Side-chain swaps at a nanobody interface with YhcO

The starting design is a nanobody that lays all three complementarity-determining regions (CDRs) against a largely helical, acidic face of YhcO, an uncharacterized protein from Escherichia coli O157:H7. All structures and binding outcomes described here are computed, not measured.

Target sequence: MNIYTFDFDEIESQEDFYRDFSQTFGLAKDKVRDLDSLWDVLMNDVLPLPLEIEFVHLGEKTRRRFGALILLFDEAEEELEGHLRFNVRH

Starting binder sequence: QVQLVESGGGMVQPGGSLRLSCAASGFTFEYYPMSWVRRAPGKGPEWVSDIRAKSGRTWYADSVKGRFTISRDNAKNTLYLQMNSLKPEDTALYYCARLSFSGDDVFWHWGQGTQVTVSS

Structure prediction before any mutation:
Amino acid sequence: MNIYTFDFDEIESQEDFYRDFSQTFGLAKDKVRDLDSLWDVLMNDVLPLPLEIEFVHLGEKTRRRFGALILLFDEAEEELEGHLRFNVRH
Amino acid sequence: QVQLVESGGGMVQPGGSLRLSCAASGFTFEYYPMSWVRRAPGKGPEWVSDIRAKSGRTWYADSVKGRFTISRDNAKNTLYLQMNSLKPEDTALYYCARLSFSGDDVFWHWGQGTQVTVSS
């Protein structure tokens, strides 16, 4: 299972995350542009499952700022029954 | 734009049955877990049932377990609720709902509802 790490010392906005996510997985520009399109990509079998997504350097303020993004990945892990794993580190 | 339209409600005697439908549009229905929620007169919303998108696993509130069955037809973009052995306590406005991610928040998107009235 490959682990893909996103560093929230480097990521300052949801747009930064979408860009880095798209680059990491070789997705076309604008394929992931909001939370709904991110969800669609997680569900449409384009990603190389099984895999793990890891968020690092998430302080408390940053966790609140990215709350919807974190919840989306928690929900996706449940929906995909662990074929997508999601972990958050400080 | 996400749209959910509920139908199939009506008036029925205790012990009767109804089948609710929810027509979905504006999103890829087969990617999203779906829920039924109801609101009885003078009360807040009460969760009724969930169905997952991928696995098709289902969950039910204790008050409806064994009497209600949630199902979906992904080819028709439609969610269903089969309601059997209806009781007066099941009288409510029934909504289908989808979890939505917008801006910085997560919220439920739901339709206008369909009224179910169980009375002698």
């Amino acid at each position: 299972m490959n682990i893909y790490t996103f560093d929230f010392d480097e990521i300052e906005s949801q747009e930064d995350f979408y860009r880095d996510f798209s680059q990491t997985f070789g997705l076309a520009k604008d394929k992931v542009r909001d939370l709904d399109s991110l969800w669609d990509v997680l569900m449409n079998d384009v990603l190389p499952l099984p895999l793990e997504i890891e968020f690092v350097h998430l302080g408390e303020k940053t966790r609140r700022r990215f709350g919807a993004l974190i919840l989306l990945f928690d929900e996706a892990e449940e929906e995909l029954e662990g074929h997508l794993r999601f972990n958050v580190r400080h | 734009q996400v749209q959910l339209v509920e139908s199939g409600g009506g008036m029925v005697q205790p012990g009767g049955s109804l089948r609710l439908s929810c027509a979905a549009s504006g999103f890829t229905f087969e990617y999203y877990p779906m829920s039924w929620v109801r609101r009885a007169p003078g009360k807040g919303p009460e969760w009724v049932s969930d169905i997952r998108a991928k696995s098709g696993r289902t969950w039910y509130a204790d008050s409806v377990k064994g009497r209600f069955t949630i199902s979906r037809d992904n080819a028709k973009n439609t969610l269903y609720l089969q309601m059997n052995s209806l009781k007066p306590e099941d009288t409510a406005l029934y909504y289908c709902a989808r979890l939505s991610f917008s801006g910085d928040d997560v919220f439920w998107h739901w339709g206008q509802g369909t009224q179910v009235t169980v009375s002698s």

Numbering runs sequentially along each chain and follows no antibody scheme. The binder's CDR1 sits over target Trp39 and Asp40, CDR2 meets target Glu78 and Glu79, and CDR3 rests Phe101 against target Leu35, Trp39 and Leu72. Every swap is made in the binder, and each round is compared with the baseline, the best design so far.

The first round is p.Tyr32Val + p.Ala53Tyr + p.Lys54Ile. Binder Tyr32 touches target Trp39 and Asp40, Ala53 hydrogen-bonds through its backbone to target Glu79, and Lys54 meets target Met43, Glu79 and Leu80. The variant comes out far behind in the prediction. It cannot be placed reliably on the target, so contacts cannot explain the loss.

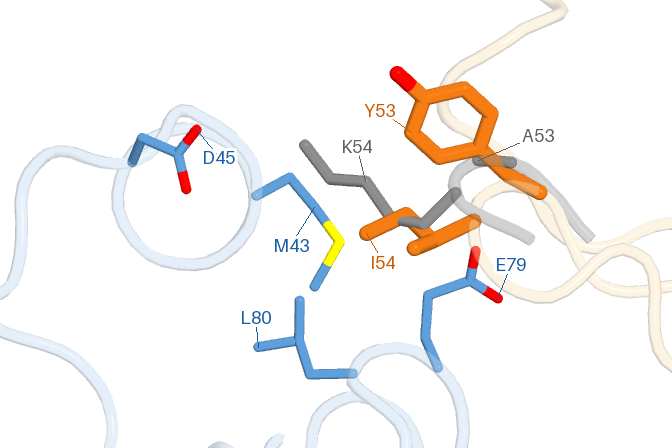
The swaps p.Ala53Tyr + p.Lys54Ile near target Met43 and Glu79, with old side chains gray, new ones orange and target residues blue. Here and below, any dashes link polar atoms that lie close in one sampled model; the discussion ignores those that don't recur across predictions.

Next, p.Tyr31Ser replaces a ring lying against target Asp40, Met43 and Asn44. The predicted effect is negative. Serine keeps the backbone hydrogen bond to target Trp39 but covers only Met43, suggesting that it is too small.

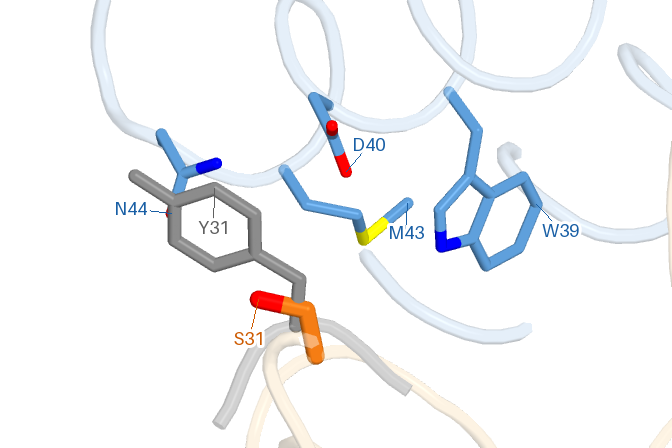
The swap p.Tyr31Ser beside target Asp40, Met43 and Asn44.

In p.Tyr32Trp, the outgoing tyrosine leans on target Trp39 and hydrogen-bonds to Asp40. The design comes out slightly ahead in the prediction and becomes the baseline. Tryptophan keeps both interactions and also lies against target Asp36, so its broader ring probably fills the site better.

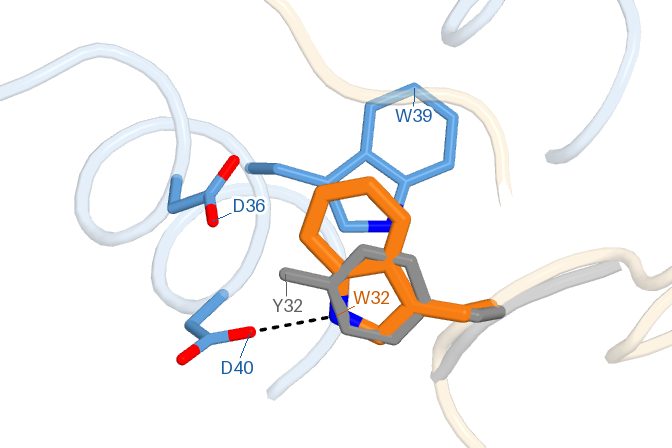
The swap p.Tyr32Trp with target Asp36, Trp39 and Asp40.

The swap p.Ser100Asp alters a CDR3 serine that grazes target Asp36. The prediction is essentially unchanged, and serine stays. Aspartate only brushes target Leu71, consistent with a peripheral position.

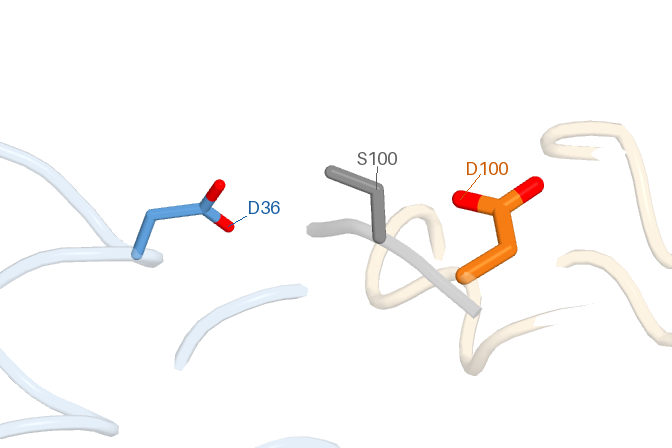
The swap p.Ser100Asp near target Asp36.

In CDR2, p.Ser55Asn replaces a residue in faint contact with target Glu79 and Glu81. This design falls behind in the prediction. Asparagine hydrogen-bonds to Glu81, but binder Phe101 loses its packing against target Trp39 and Glu75, which may outweigh the gain.

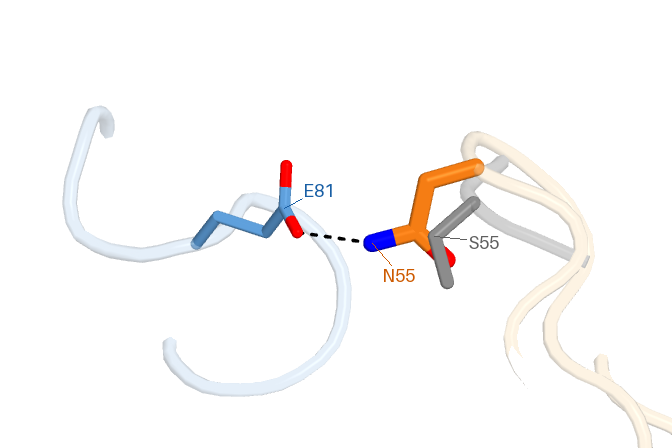
The swap p.Ser55Asn beside target Glu81.

The pair p.Trp32Leu + p.Trp108Phe changes one tryptophan touching target Asp36, Trp39 and Asp40, and another with no lasting target contact. Its predicted effect is negative. Leu32 retains only Trp39, Phe108 stays off the interface, and binder Arg98 loses its salt bridge to Asp36. Position 32 is the likelier cause, though it is not isolated.

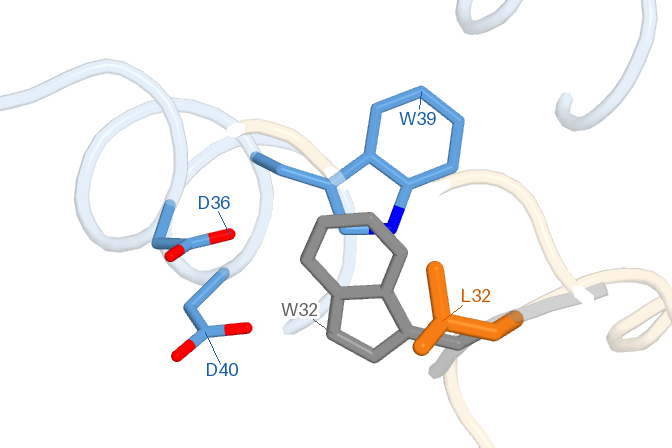
The swap p.Trp32Leu with target Asp36, Trp39 and Asp40.

With p.Tyr31Phe + p.Trp32Leu, both CDR1 rings over the target stretch from Asp36 to Asn44 change. The variant comes out behind in the prediction. Phenylalanine preserves the tyrosine's contacts, while leucine again gives up Asp36 and Asp40 and the binder's Arg98 bridge disappears, pointing once more to position 32.

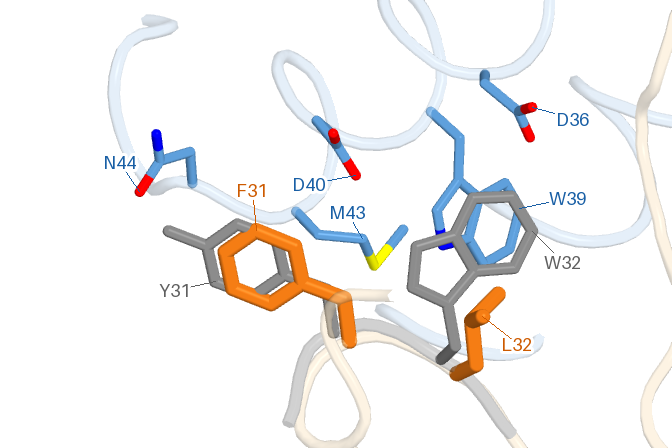
The swaps p.Tyr31Phe + p.Trp32Leu around target Trp39, Asp40 and Met43.

The swap p.Arg52Asn removes an arginine that forms salt bridges with target Glu75 and Glu78 and rests on Glu79. The predicted effect is negative. Asparagine keeps only the Glu79 contact. Binder Arg57 now pairs with Glu78, but apparently cannot make up for the long, charged side chain.

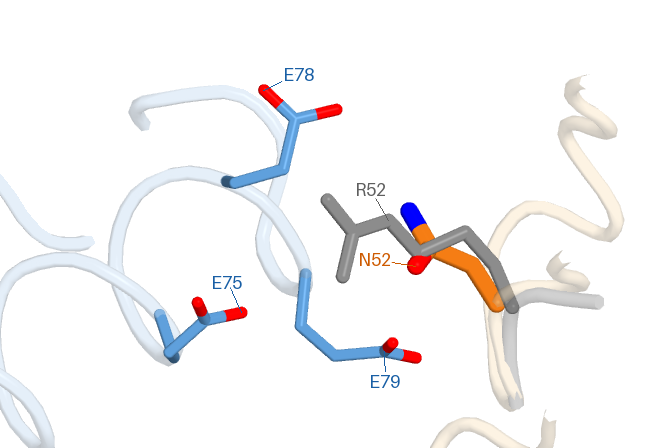
The swap p.Arg52Asn facing target Glu75, Glu78 and Glu79.

In p.Lys54Leu + p.Asp104Glu, the lysine hydrogen-bonds to target Met43 and Glu79, while the aspartate skims target Arg64, Arg65 and Ala68. The predicted effect is slightly positive, and both swaps carry forward. Leucine keeps Glu79 but loses Met43, and the longer glutamate settles against Arg65. That contact may offset the loss, although the contributions cannot be separated.

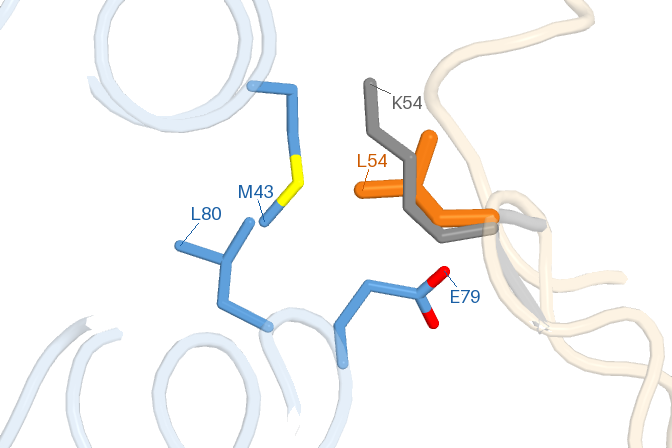
The swap p.Lys54Leu among target Met43, Glu79 and Leu80.

The next round is p.Glu30Lys + p.Tyr31His + p.Leu54Lys. Binder Glu30 has no stable target partner, Tyr31 covers target Asp40, Met43 and Asn44, and Leu54 touches target Glu79. The combination comes out ahead in the prediction and becomes the baseline. Histidine keeps the packing and adds a hydrogen bond to Asp40, while the restored Lys54 regains Met43 and forms a salt bridge with target Asp45. Binder Lys30 makes no lasting contact, though its charge may suit the acidic surface. Any of the three could contribute.

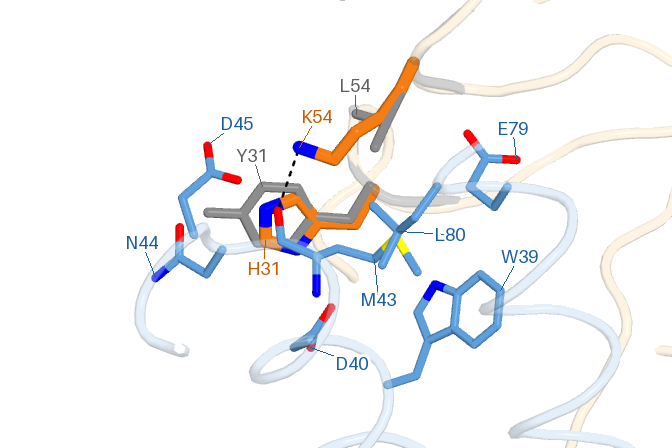
The swaps p.Tyr31His + p.Leu54Lys with target Asp40, Met43, Asp45 and Glu79.

The pair p.Trp32Phe + p.Arg98Asn alters two partners of target Asp36: the ring against it and the arginine paired with its charge. The predicted effect is strongly negative. Phenylalanine touches only target Trp39 and has no side-chain donor for Asp40, while asparagine makes no sustained contact. Losing these interactions with both aspartates plausibly explains the drop.

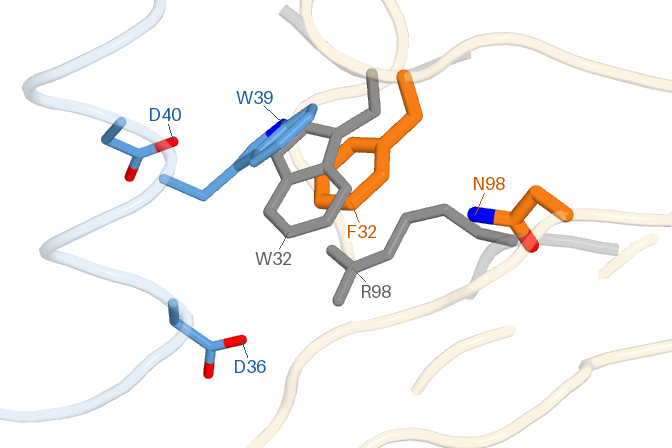
The swaps p.Trp32Phe + p.Arg98Asn near target Asp36, Trp39 and Asp40.

In p.His31Tyr + p.Trp32Tyr, both outgoing rings hydrogen-bond to target Asp40. The design lands far behind in the prediction. The binder adopts a different pose, with Tyr31 on target Leu35, Asp36 and Ala68, and Tyr32 on target Ala68 and Leu71. The starting design holds its pose with these same tyrosines, so their effect seems to depend on the surrounding sequence.

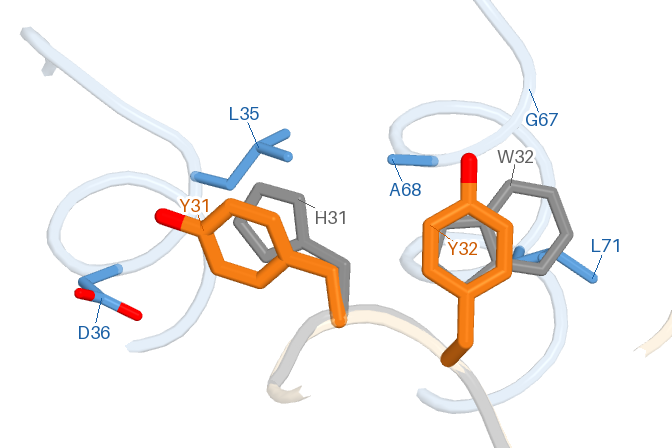
The swaps p.His31Tyr + p.Trp32Tyr near target Leu35, Ala68 and Leu71, with the old binder laid onto the new pose.

The round p.His31Phe + p.Trp32Gly + p.Lys54Arg changes those same partners of target Asp40, plus the lysine paired with target Asp45. A large negative effect is predicted. Phenylalanine keeps the packing without the Asp40 hydrogen bond, and arginine preserves the Asp45 bridge. Glycine leaves the tryptophan's site empty and binder Arg98 releases target Asp36, probably the main damage.

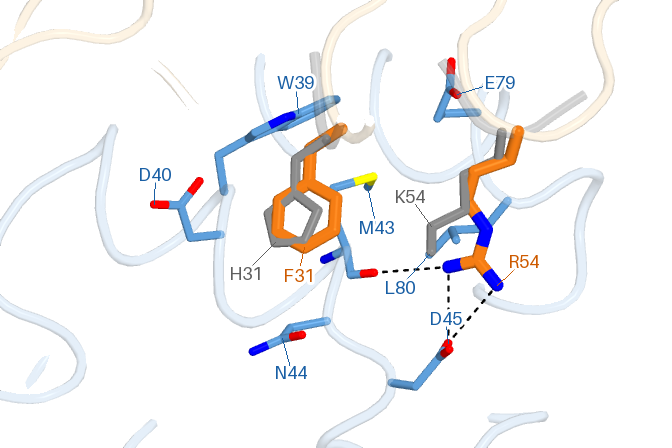
The swaps p.His31Phe + p.Lys54Arg with target Asp40, Met43 and Asp45.

In CDR3, p.Gly103Ala + p.Glu104Asp replaces a glycine grazing target Gln14, Leu35 and Ala68, and a glutamate now only brushing Ala68. The pair edges slightly ahead in the prediction and is kept. The alanine backbone hydrogen-bonds to Gln14, while aspartate lightly meets target Arg65. Alanine may steady the loop, although it is not tested alone.

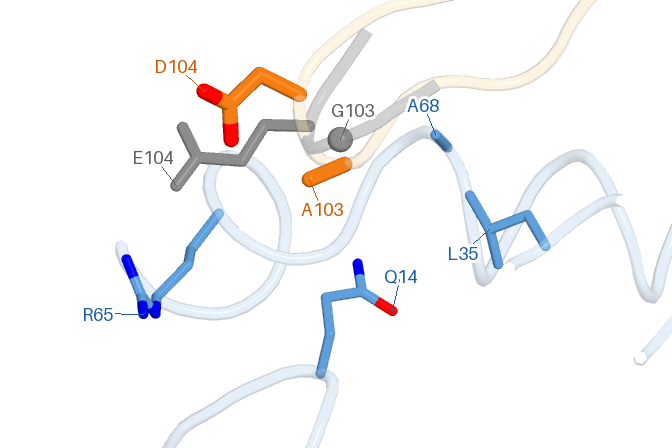
The swaps p.Gly103Ala + p.Glu104Asp near target Gln14, Arg65 and Ala68.

With p.His31Tyr + p.Trp32Gly, the residues engaging target Trp39 and Asp40 change again. The variant comes out far behind in the prediction. Tyrosine packs as histidine does but lacks its Asp40 bond, glycine holds no contact, and the binder's Arg98 bridge is lost. The large ring at 32 may therefore also help position that arginine.

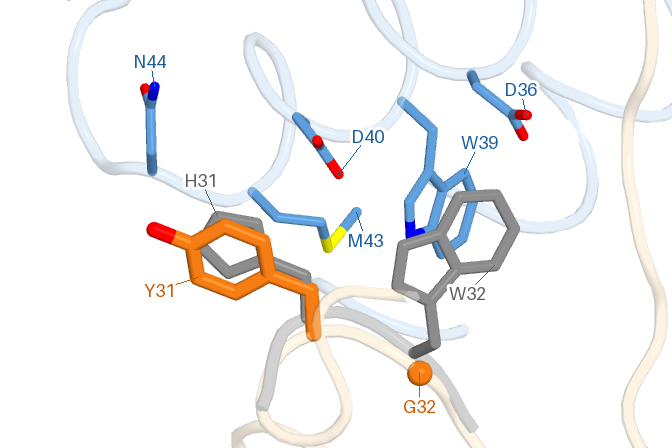
The swaps p.His31Tyr + p.Trp32Gly beside target Asp36, Trp39 and Asp40.

The pair p.Arg52Tyr + p.Lys54Trp replaces an arginine paired with target Glu78 and Glu79, and a lysine touching target Met43, Glu79 and Leu80. The predicted effect is negative. The pose changes, placing tyrosine against target Glu75 and Glu78, and tryptophan in the target patch around Leu35, Trp39 and Leu72. Bulky aromatics seem less suited than flexible cations to the acidic site that CDR2 originally occupies.

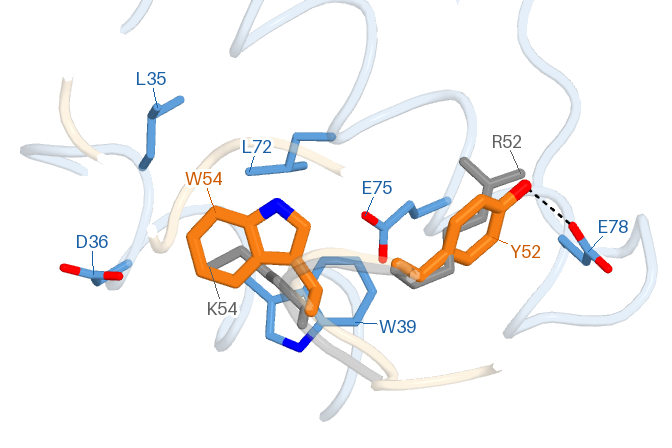
The swaps p.Arg52Tyr + p.Lys54Trp near target Trp39, Glu75 and Glu78, with the old binder laid onto the new pose.

The swap p.Phe107Gly removes a CDR3 ring with no persistent target contact. Its predicted effect is slightly positive, and it is retained. Glycine likewise stays off the target, and binder Phe101 loses its packing against target Leu71. The contacts do not explain the gain.

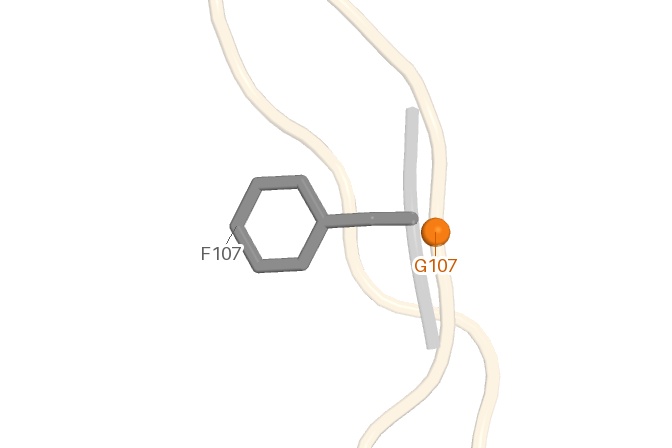
The swap p.Phe107Gly, with no target residue close enough to draw.

This last baseline is the best design overall, far ahead of the start in the prediction and with a confidently modelled interface. Its net changes are p.Glu30Lys + p.Tyr31His + p.Tyr32Trp + p.Gly103Ala + p.Phe107Gly.

Final binder sequence: QVQLVESGGGMVQPGGSLRLSCAASGFTFKHWPMSWVRRAPGKGPEWVSDIRAKSGRTWYADSVKGRFTISRDNAKNTLYLQMNSLKPEDTALYYCARLSFSADDVGWHWGQGTQVTVSS

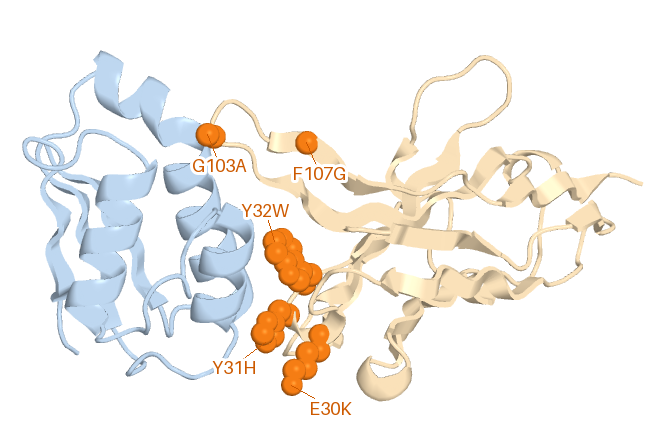
The final complex, with the target pale blue, the binder pale orange and side chains that differ from the start as orange spheres.

Against this target, the predictions favor CDR1 rings that both pack and donate hydrogen bonds: histidine at 31 and tryptophan at 32, around target Trp39 and Asp40. They also favor long, positive side chains facing the acids, with binder Arg52 at target Glu78, binder Arg98 at target Asp36 and, less decisively, binder Lys54 at target Asp45. The binder's Leu99, Phe101 and Val106 supply nonpolar packing, though none is varied, and small residues at 103 and 107 accompany slight gains. The predictions weigh against serine at 31, asparagine at 55, removal of either arginine, bulky aromatics at 52 to 54 and, most consistently, combinations that shrink the side chain at 32.